Redesigning a nanobody against a DUF6968 protein

The target is a DUF6968 domain-containing protein from unclassified Hyphomicrobiales.

Target sequence: MLKRRLNLKIQNSLLFVDIRVFPPRESDGCWMCRYEIEWPEGRQTMEAGGSDSVQSLIGALQMIGADLYTSSYHRNGELQSLGDGWTGYGFPVPYNLRDALIGEDARFF

Starting nanobody, numbered sequentially rather than by an antibody scheme: DVQLQASGGGSVQAGGSLRLSCVASQNILDFYTMGWYRQVPGSQRERVALITNDGWSIAGSVEGRFTISRDNAKNSIYLQMNNLKPEDSAVYYCRAYLGREYWGQGTQVTVSS

A model of the two together, with the target as the first chain:
């Protein structure tokens, strides 16, 4: 299981967004990679599909990036960068969202 | 502006199937993140599925039962819903996102036991 925590600053409150990625599993001739995002409003659980285990993992990471960059928390400037010199959230995005990446996310992904 | 037209909802008994369609007014599928969401009155919209050129994801609660797909020639995305359960009853919305978001008007799915 892979984990990452991001910080949310809403007004003067500090909250957390916990992200979990589970080992890919084979299901009905394809691979599925479960990921969870613990938003303040509730847990989001999703399955990213792929043709092999690696592709499903990459897909999950990209879909997490998509969820972060399309969130109101990102749009409102409330979702904080990963930190320790990394501007951005530390996740790639699908190709169609590449121009939304910021900082080190844009440089490395 | 992008207009999205969702259709294919209806009433079915538990175990039945439905196929939802969402047609975009413009050629956007190569550029937008497309998705299906659902909402029960009094609750927030719940993401059901996403699709891009690079891949797709589906909510864990419907994995193995629902499949998202697209047809670029028809500017359409689809949600194939199999083995429907009463808890799948909701208004289903399609969404297109690229910096700005657009929503369809929704299509009602009702699953009776």
């Amino acid at each position: 299981m892979l984990k990452r925590r991001l910080n949310l600053k809403i007004q003067n409150s500090l909250l957390f967004v916990d992200i979990r990625v589970f080992p890919p599993r084979e299901s009905d001739g394809c691979w599925m990679c479960r990921y969870e995002i613990e938003w303040p409003e509730g847990r989001q659980t999703m399955e990213a599909g792929g043709s092999d285990s690696v592709q499903s993992l990459i897909g999950a990471l990209q879909m997490i990036g998509a969820d972060l960059y399309t969130s109101s928390y990102h749009r409102n400037g409330e979702l904080q960068s990963l930190g320790d010199g990394w501007t951005g959230y530390g996740f790639p995005v699908p190709y169609n969202l590449r121009d939304a990446l910021i900082g080190e996310d844009a440089r490395f992904f | 502006d992008v207009q999205l037209q969702a259709s294919g909802g209806g009433s079915v008994q538990a175990g039945g199937s439905l196929r939802l369609s969402c047609v975009a007014s413009q050629n956007i599928l190569d550029f937008y993140t497309m998705g299906w969401y659902r909402q029960v009155p009094g609750s927030q919209r719940e993401r059901v599925a996403l699709i891009t050129n690079d891949g797709w994801s589906i909510a864990g609660s419907v994995e193995g039962r629902f499949t998202i797909s697209r047809d670029n020639a028809k500017n359409s995305i689809y949600l194939q819903m199999n083995n429907l359960k009463p808890e799948d009853s909701a208004v289903y919305y399609c969404r297109a996102y690229l910096g700005r978001e657009y929503w369809g008007q929704g299509t009602q799915v009702t699953v009776s036991s």

All structures and outcomes here are computed predictions, not laboratory measurements.

Step 1. G55V adds a side chain in the binder's CDR2 loop, where the glycine only grazes target M63. The predicted verdict on binding: improved, so G55V enters the working design. The valine rests against G59 and M63 on a target helix, probably covering nonpolar surface that glycine leaves bare. Elsewhere, binder R47 and T52 gain hydrogen bonds to target Q44 and N96 respectively, while binder D54 loses one to the backbone of target Y95.

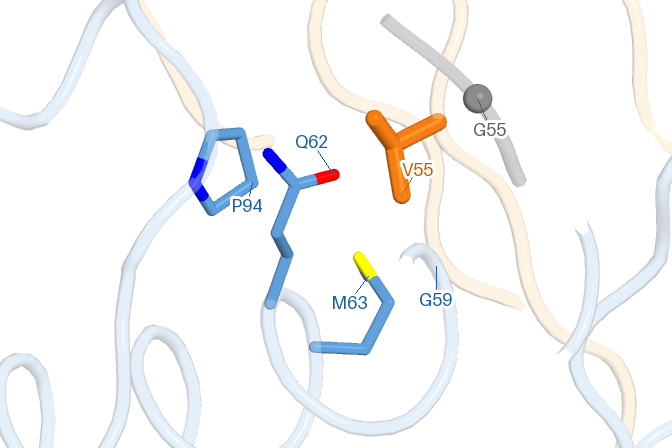
G55V, with the old residue in gray, the new side chain in orange and target G59, Q62, M63 and P94 in blue. Here and below, any dashes link polar atoms that lie close in one sampled model; the text follows the consensus of the predictions, so the two can differ.

Step 2. S57A removes the hydroxyl from a CDR2 serine that hydrogen-bonds to target Y35 and sits against Y35, M46 and A48, all on strands. Introduced into this binder, it has essentially no predicted effect on binding, and the serine stays. Alanine lets go of Y35 but still touches M46 and A48, which suggests that the hydrogen bond adds little.

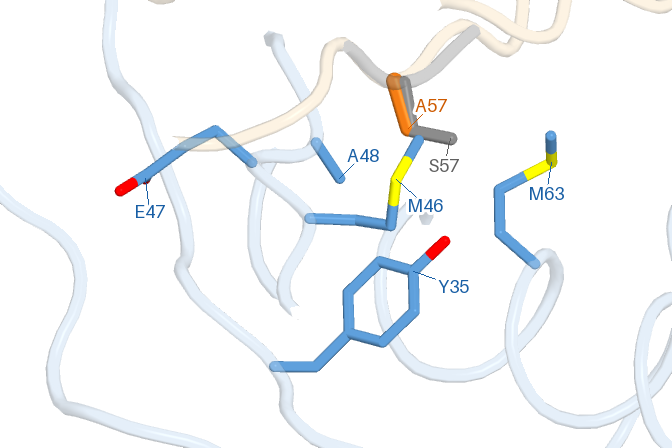
S57A beside target Y35, M46, E47, A48 and M63.

Step 3. T52F puts an aromatic ring in place of a CDR2 threonine that touches P94 and hydrogen-bonds to N96 in a target loop. In the modelled complex, the variant binds about as favorably as the working design, which keeps T52. The ring lies along target P94, Y95 and N96 but cannot make the hydrogen bond. Binder R47 and S57 also lose their packing with target Q44 and M46 respectively, so gains and losses may cancel.

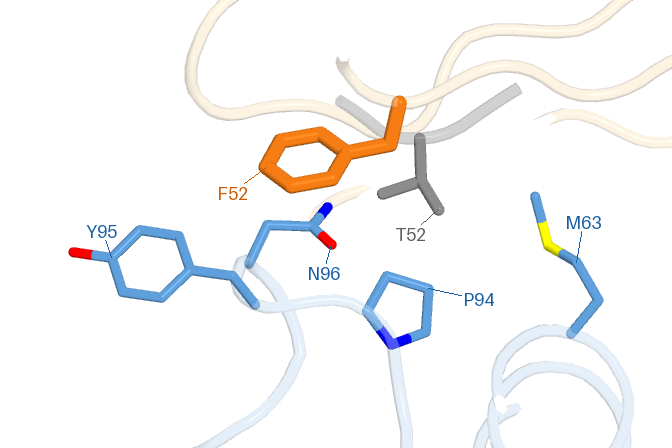
T52F with target M63, P94, Y95 and N96.

Step 4. D30L/F31Y alters two neighbors in CDR1. Binder D30 just brushes target N96, and F31 makes a backbone hydrogen bond to the same residue. Per the model, the pair probably lowers affinity, and it is dropped. L30 and Y31 make the same contacts as the residues they replace, so the contacts do not explain the loss.

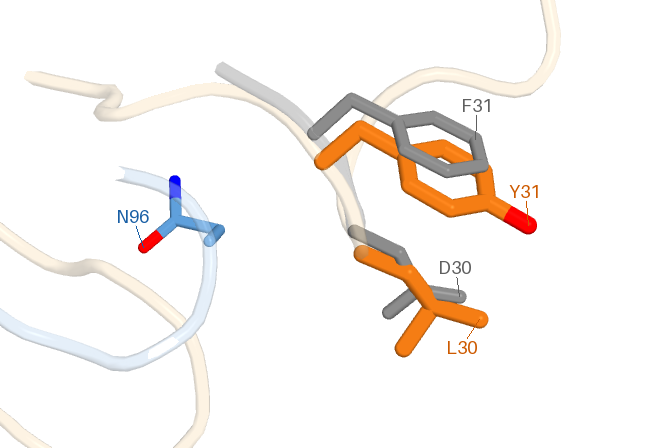
D30L and F31Y near target N96.

Step 5. I58V/R100E shortens a CDR2 side chain and reverses a charge in CDR3. Binder I58 pairs backbone to backbone with target E47, while R100 has no lasting contact with the target. The computed verdict on binding: improved, and both changes carry forward. V58 keeps the backbone hydrogen bond, and E100 likewise finds no steady partner. Binder E63 gains contact with target M32, and binder T52 loses its hydrogen bond to target N96. These shifts offer no clear explanation, and neither change can take the credit alone.

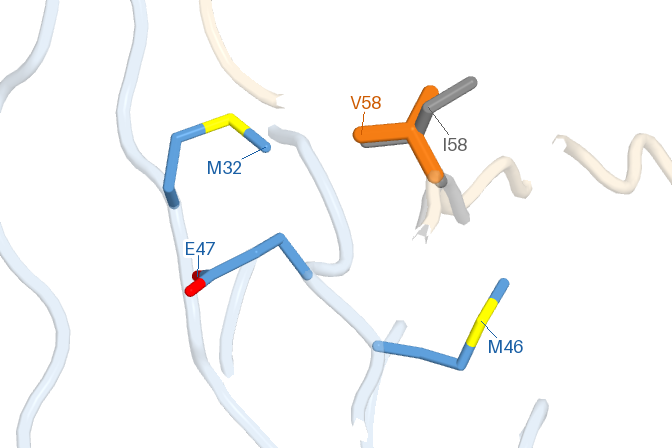
I58V alongside target M32, M46 and E47.

Step 6. V55A trims the binder valine, which now contacts G59, Q62 and M63 on the target helix. In this binder, the change is predicted to impair binding, so valine remains. Alanine only skims those three residues. Binder E63 also leaves target M32, although binder T33 gains a hydrogen bond to target N96. Like glycine, alanine seems too short to pack well against the helix.

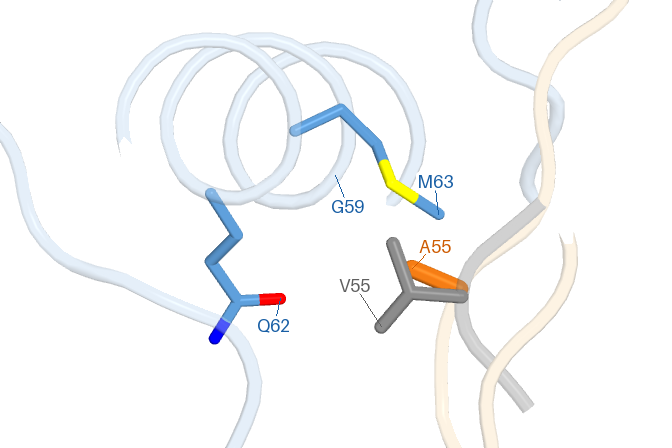
V55A facing target G59, Q62 and M63.

Step 7. S57I/Y97D replaces the binder serine beside target Y35, M46 and A48, along with a CDR3 tyrosine. That tyrosine leans on target T70 and hydrogen-bonds to both the T70 backbone and R75. Modelled with the target, the variant binds far less favorably than the working design and is discarded. No reliable bound arrangement emerges, so there are no new contacts to read. Isoleucine may crowd the strands, and aspartate may fall short of the tyrosine's partners, but the two effects cannot be separated.

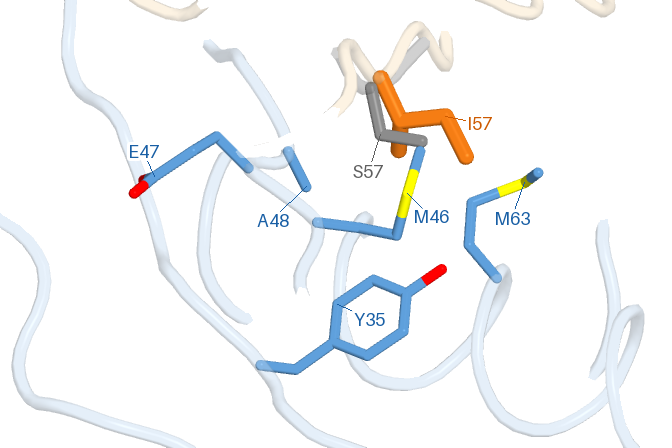
S57I among target Y35, M46, E47, A48 and M63.

Step 8. V55L/V58L lengthens two CDR2 valines, the first lying against target G59, Q62 and M63 and the second bonded to the backbone of target E47. The model indicates that affinity probably falls, so both valines stay. L55 trades target G59 for P94, L58 preserves the backbone bond, and binder T52 regains its hydrogen bond to target N96. Leucine may fit the helix less neatly than valine at position 55, though the cost could also come from position 58.

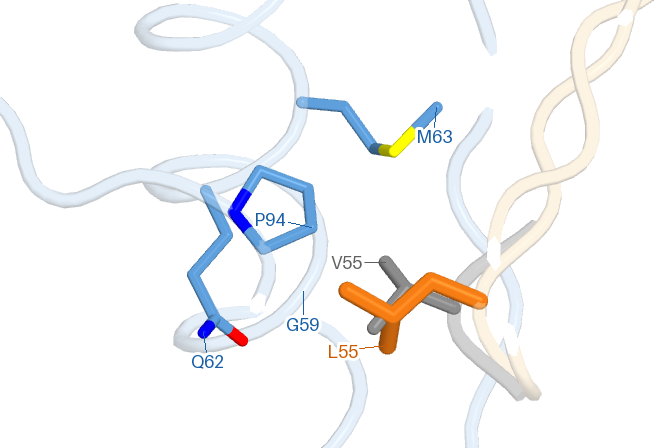
V55L with target G59, Q62, M63 and P94.

Step 9. W56T swaps a CDR2 tryptophan for a small, branched residue. The tryptophan covers target M32 and G49, and its backbone hydrogen-bonds to that of G49. The predicted verdict on binding: much worse, and W56 is retained. The model cannot place this variant on the target with confidence. A glycine such as G49 leaves room for a broad ring to lie close to the strand, and threonine probably cannot cover that surface.

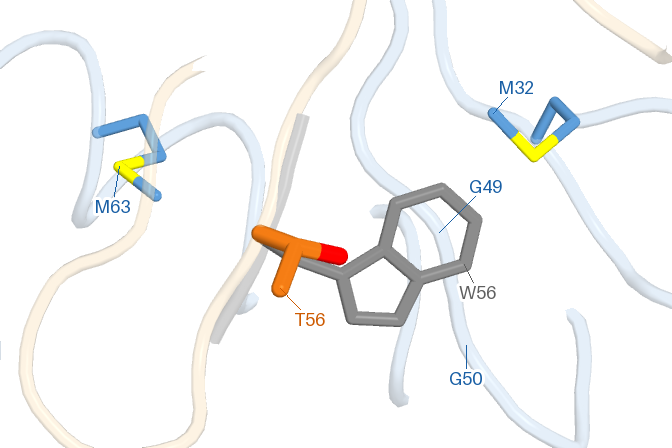
W56T near target M32, G49, G50 and M63.

Step 10. S57Y/A59M enlarges two small CDR2 residues. Binder S57 is tucked against target Y35, M46 and A48, while A59 makes only glancing contact with target T45 and M46. Introduced together, the changes are expected to impair binding severely, and neither is kept. The prediction gives no dependable picture of the complex. Extra bulk at either position could push CDR2 away from the target strand with which its backbone pairs.

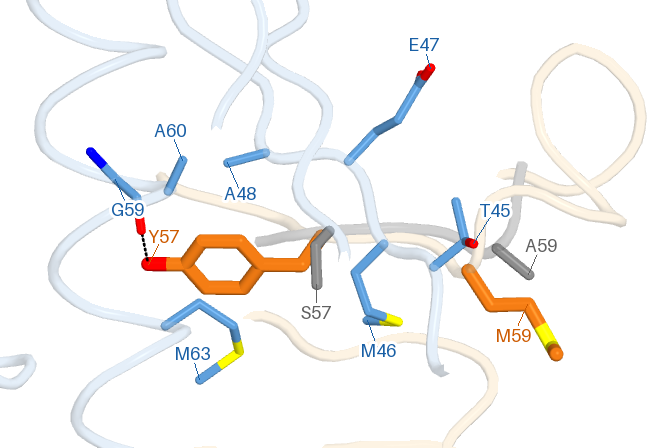
S57Y and A59M with target residues including T45, M46, A48 and M63.

Step 11. F31L/T33Y changes two CDR1 residues that at this point have only faint contacts, F31 with target N96 and T33 with target L97. In the computed complex, this variant binds more favorably than the working design and takes its place. L31 remains at the fringe, but Y33 reaches target M63, A66, T70 and L97 and hydrogen-bonds to D67. A ring tipped with a hydroxyl suits this partly nonpolar, partly polar surface. The new contacts are a plausible source of the gain, although neither change is tested alone.

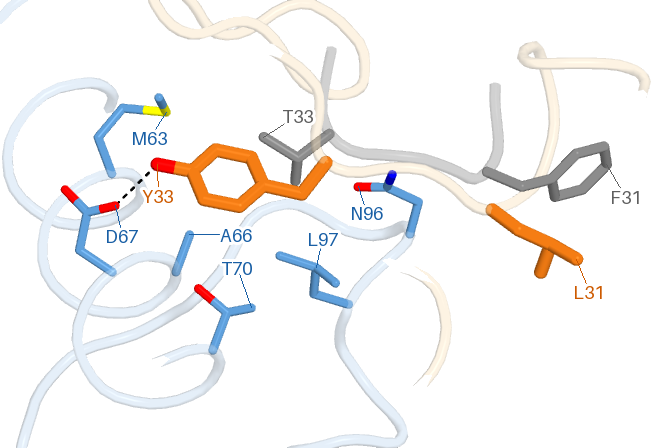
T33Y and F31L with target M63, A66, D67, T70, N96 and L97.

Step 12. L50W places a larger side chain in CDR2, where leucine touches target M46 and M63. According to the model, it probably boosts affinity, and it joins the working design. W50 leaves M46 and spreads over target M63, A66 and D67, while binder Y33 gives up its contacts with those three. Binder L31 gains a backbone hydrogen bond to target N96, binder Y97 bonds to target R75, and binder V55 picks up target Q62. The broad ring may cover this stretch of helix better and help settle the surrounding loops.

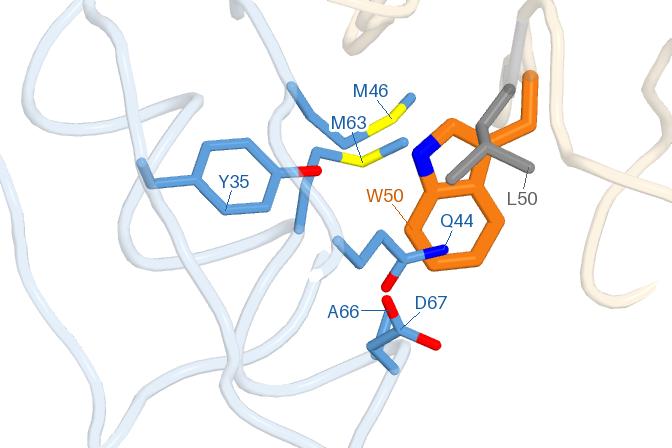
L50W beside target Y35, Q44, M46, M63, A66 and D67.

Step 13. S57N/Y97L replaces two hydrogen-bonding binder residues. S57 bonds to target Y35 and touches M46 and A48, while Y97 bonds to target R75 and rests on T70. The modelled verdict on binding: far worse, so the working design stands. N57 keeps the Y35 bond and now also meets target M63, and L97 keeps T70 but loses R75. The binder shifts, pulling its Y32, Y33 and W50 away from target L97, T70 and M63 respectively. Crowding at position 57, the lost R75 bond or both could be responsible.

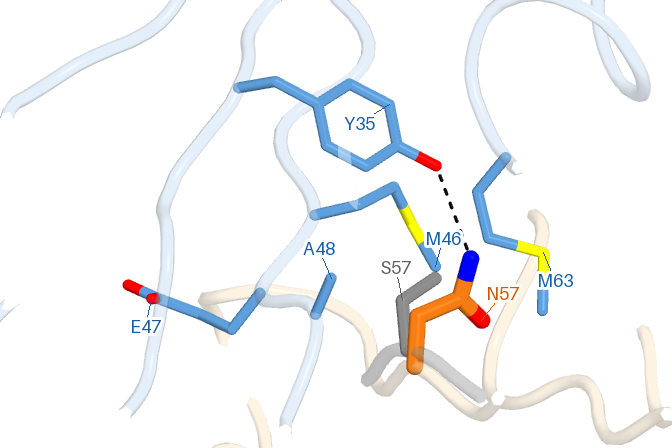
S57N with target Y35, M46, E47, A48 and M63.

Step 14. S57T adds a single methyl group to the binder serine that nestles against target Y35, M46 and A48. On its own in this binder, it is predicted to impair binding greatly, and it is rejected. Threonine additionally touches target E47 and M63 but loses the Y35 hydrogen bond. Binder T52 and Y97 lose their bonds to target N96 and R75, and binder V55 slips off target Q62. Since alanine also gives up the Y35 bond in step 2 at no evident cost, the likelier problem is bulk in a tight space.

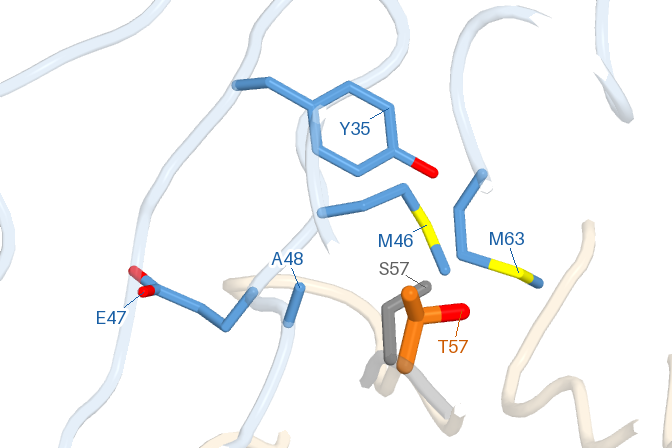
S57T amid target Y35, M46, E47, A48 and M63.

Step 15. W50Y/S57Y puts tyrosines at two CDR2 positions. Binder W50 lies across target M63, A66 and D67, and S57 faces target Y35, M46 and A48. In the predicted complex, the variant binds much less favorably than the working design and is set aside. Its placement is too uncertain to assign contacts. The smaller ring at position 50 may contribute, but the result matches every other enlargement of S57 so far.

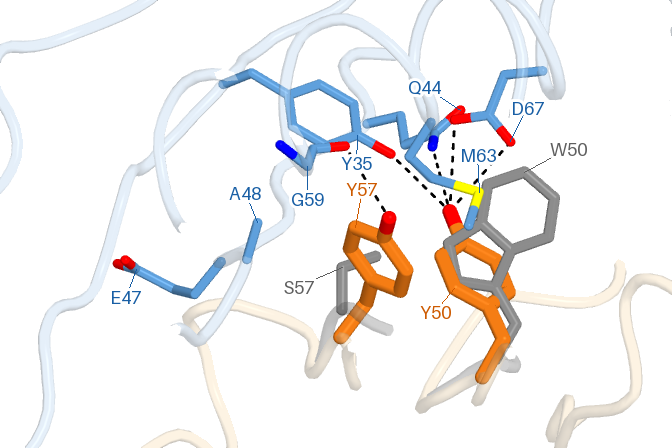
W50Y and S57Y with target residues including Y35, A48, M63 and D67.

Step 16. W56N substitutes a small amide for the binder ring that lies over target M32 and G49. Per the model, it probably lowers affinity sharply, and the tryptophan stays. No trustworthy binding geometry is found. Asparagine, like threonine, could in principle still make the backbone bond to G49, so the missing ring is the likely cause in both cases.

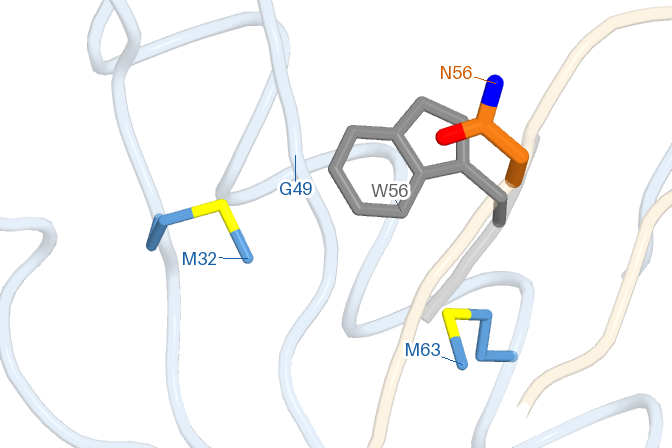
W56N next to target M32, G49 and M63.

The best design overall is the one from step 12. It carries F31L/T33Y/L50W/G55V/I58V/R100E and is predicted to bind far better than the starting nanobody, with a confidently modelled interface.

Final sequence: DVQLQASGGGSVQAGGSLRLSCVASQNILDLYYMGWYRQVPGSQRERVAWITNDVWSVAGSVEGRFTISRDNAKNSIYLQMNNLKPEDSAVYYCRAYLGEEYWGQGTQVTVSS

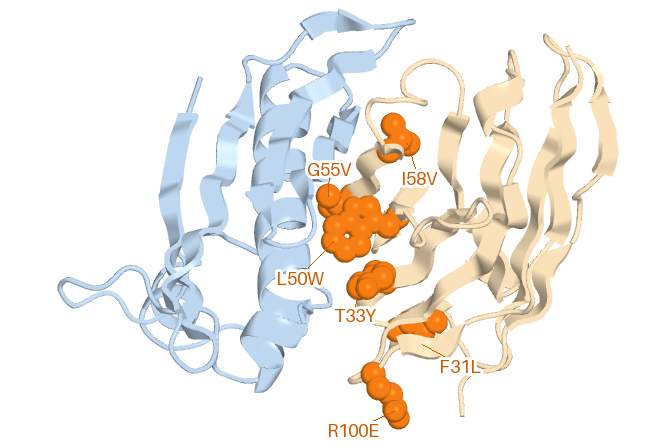
The whole final complex, with the target in pale blue, the binder in pale orange and side chains that differ from the start as orange spheres.

For this target, the predictions favor a binder that runs closely along a strand while packing nonpolar side chains against the neighboring helix. Binder W56, V58 and G60 make backbone hydrogen bonds with target G49, E47 and T45 respectively. Within that stretch, position 56 favors a large ring over target M32 and G49, and position 57 favors serine or alanine. On the helix around target M63, valine does better than glycine or alanine at binder position 55, and tryptophan does better than leucine at position 50.

Around this core, the favored design sets binder Y33 and Y97 against target T70, with Y97 also bonding to target R75. Binder T52 and the L31 backbone hold target N96, though phenylalanine is tolerated at position 52. Binder R47 and E63 form salt bridges with target D67 and R25, but no step tests their importance.

The predictions argue most strongly against small polar residues at binder position 56 and anything larger than serine at 57. Replacing Y97, introducing leucines at 55 and 58, and making D30L/F31Y also look unfavorable, although that evidence comes only from paired changes.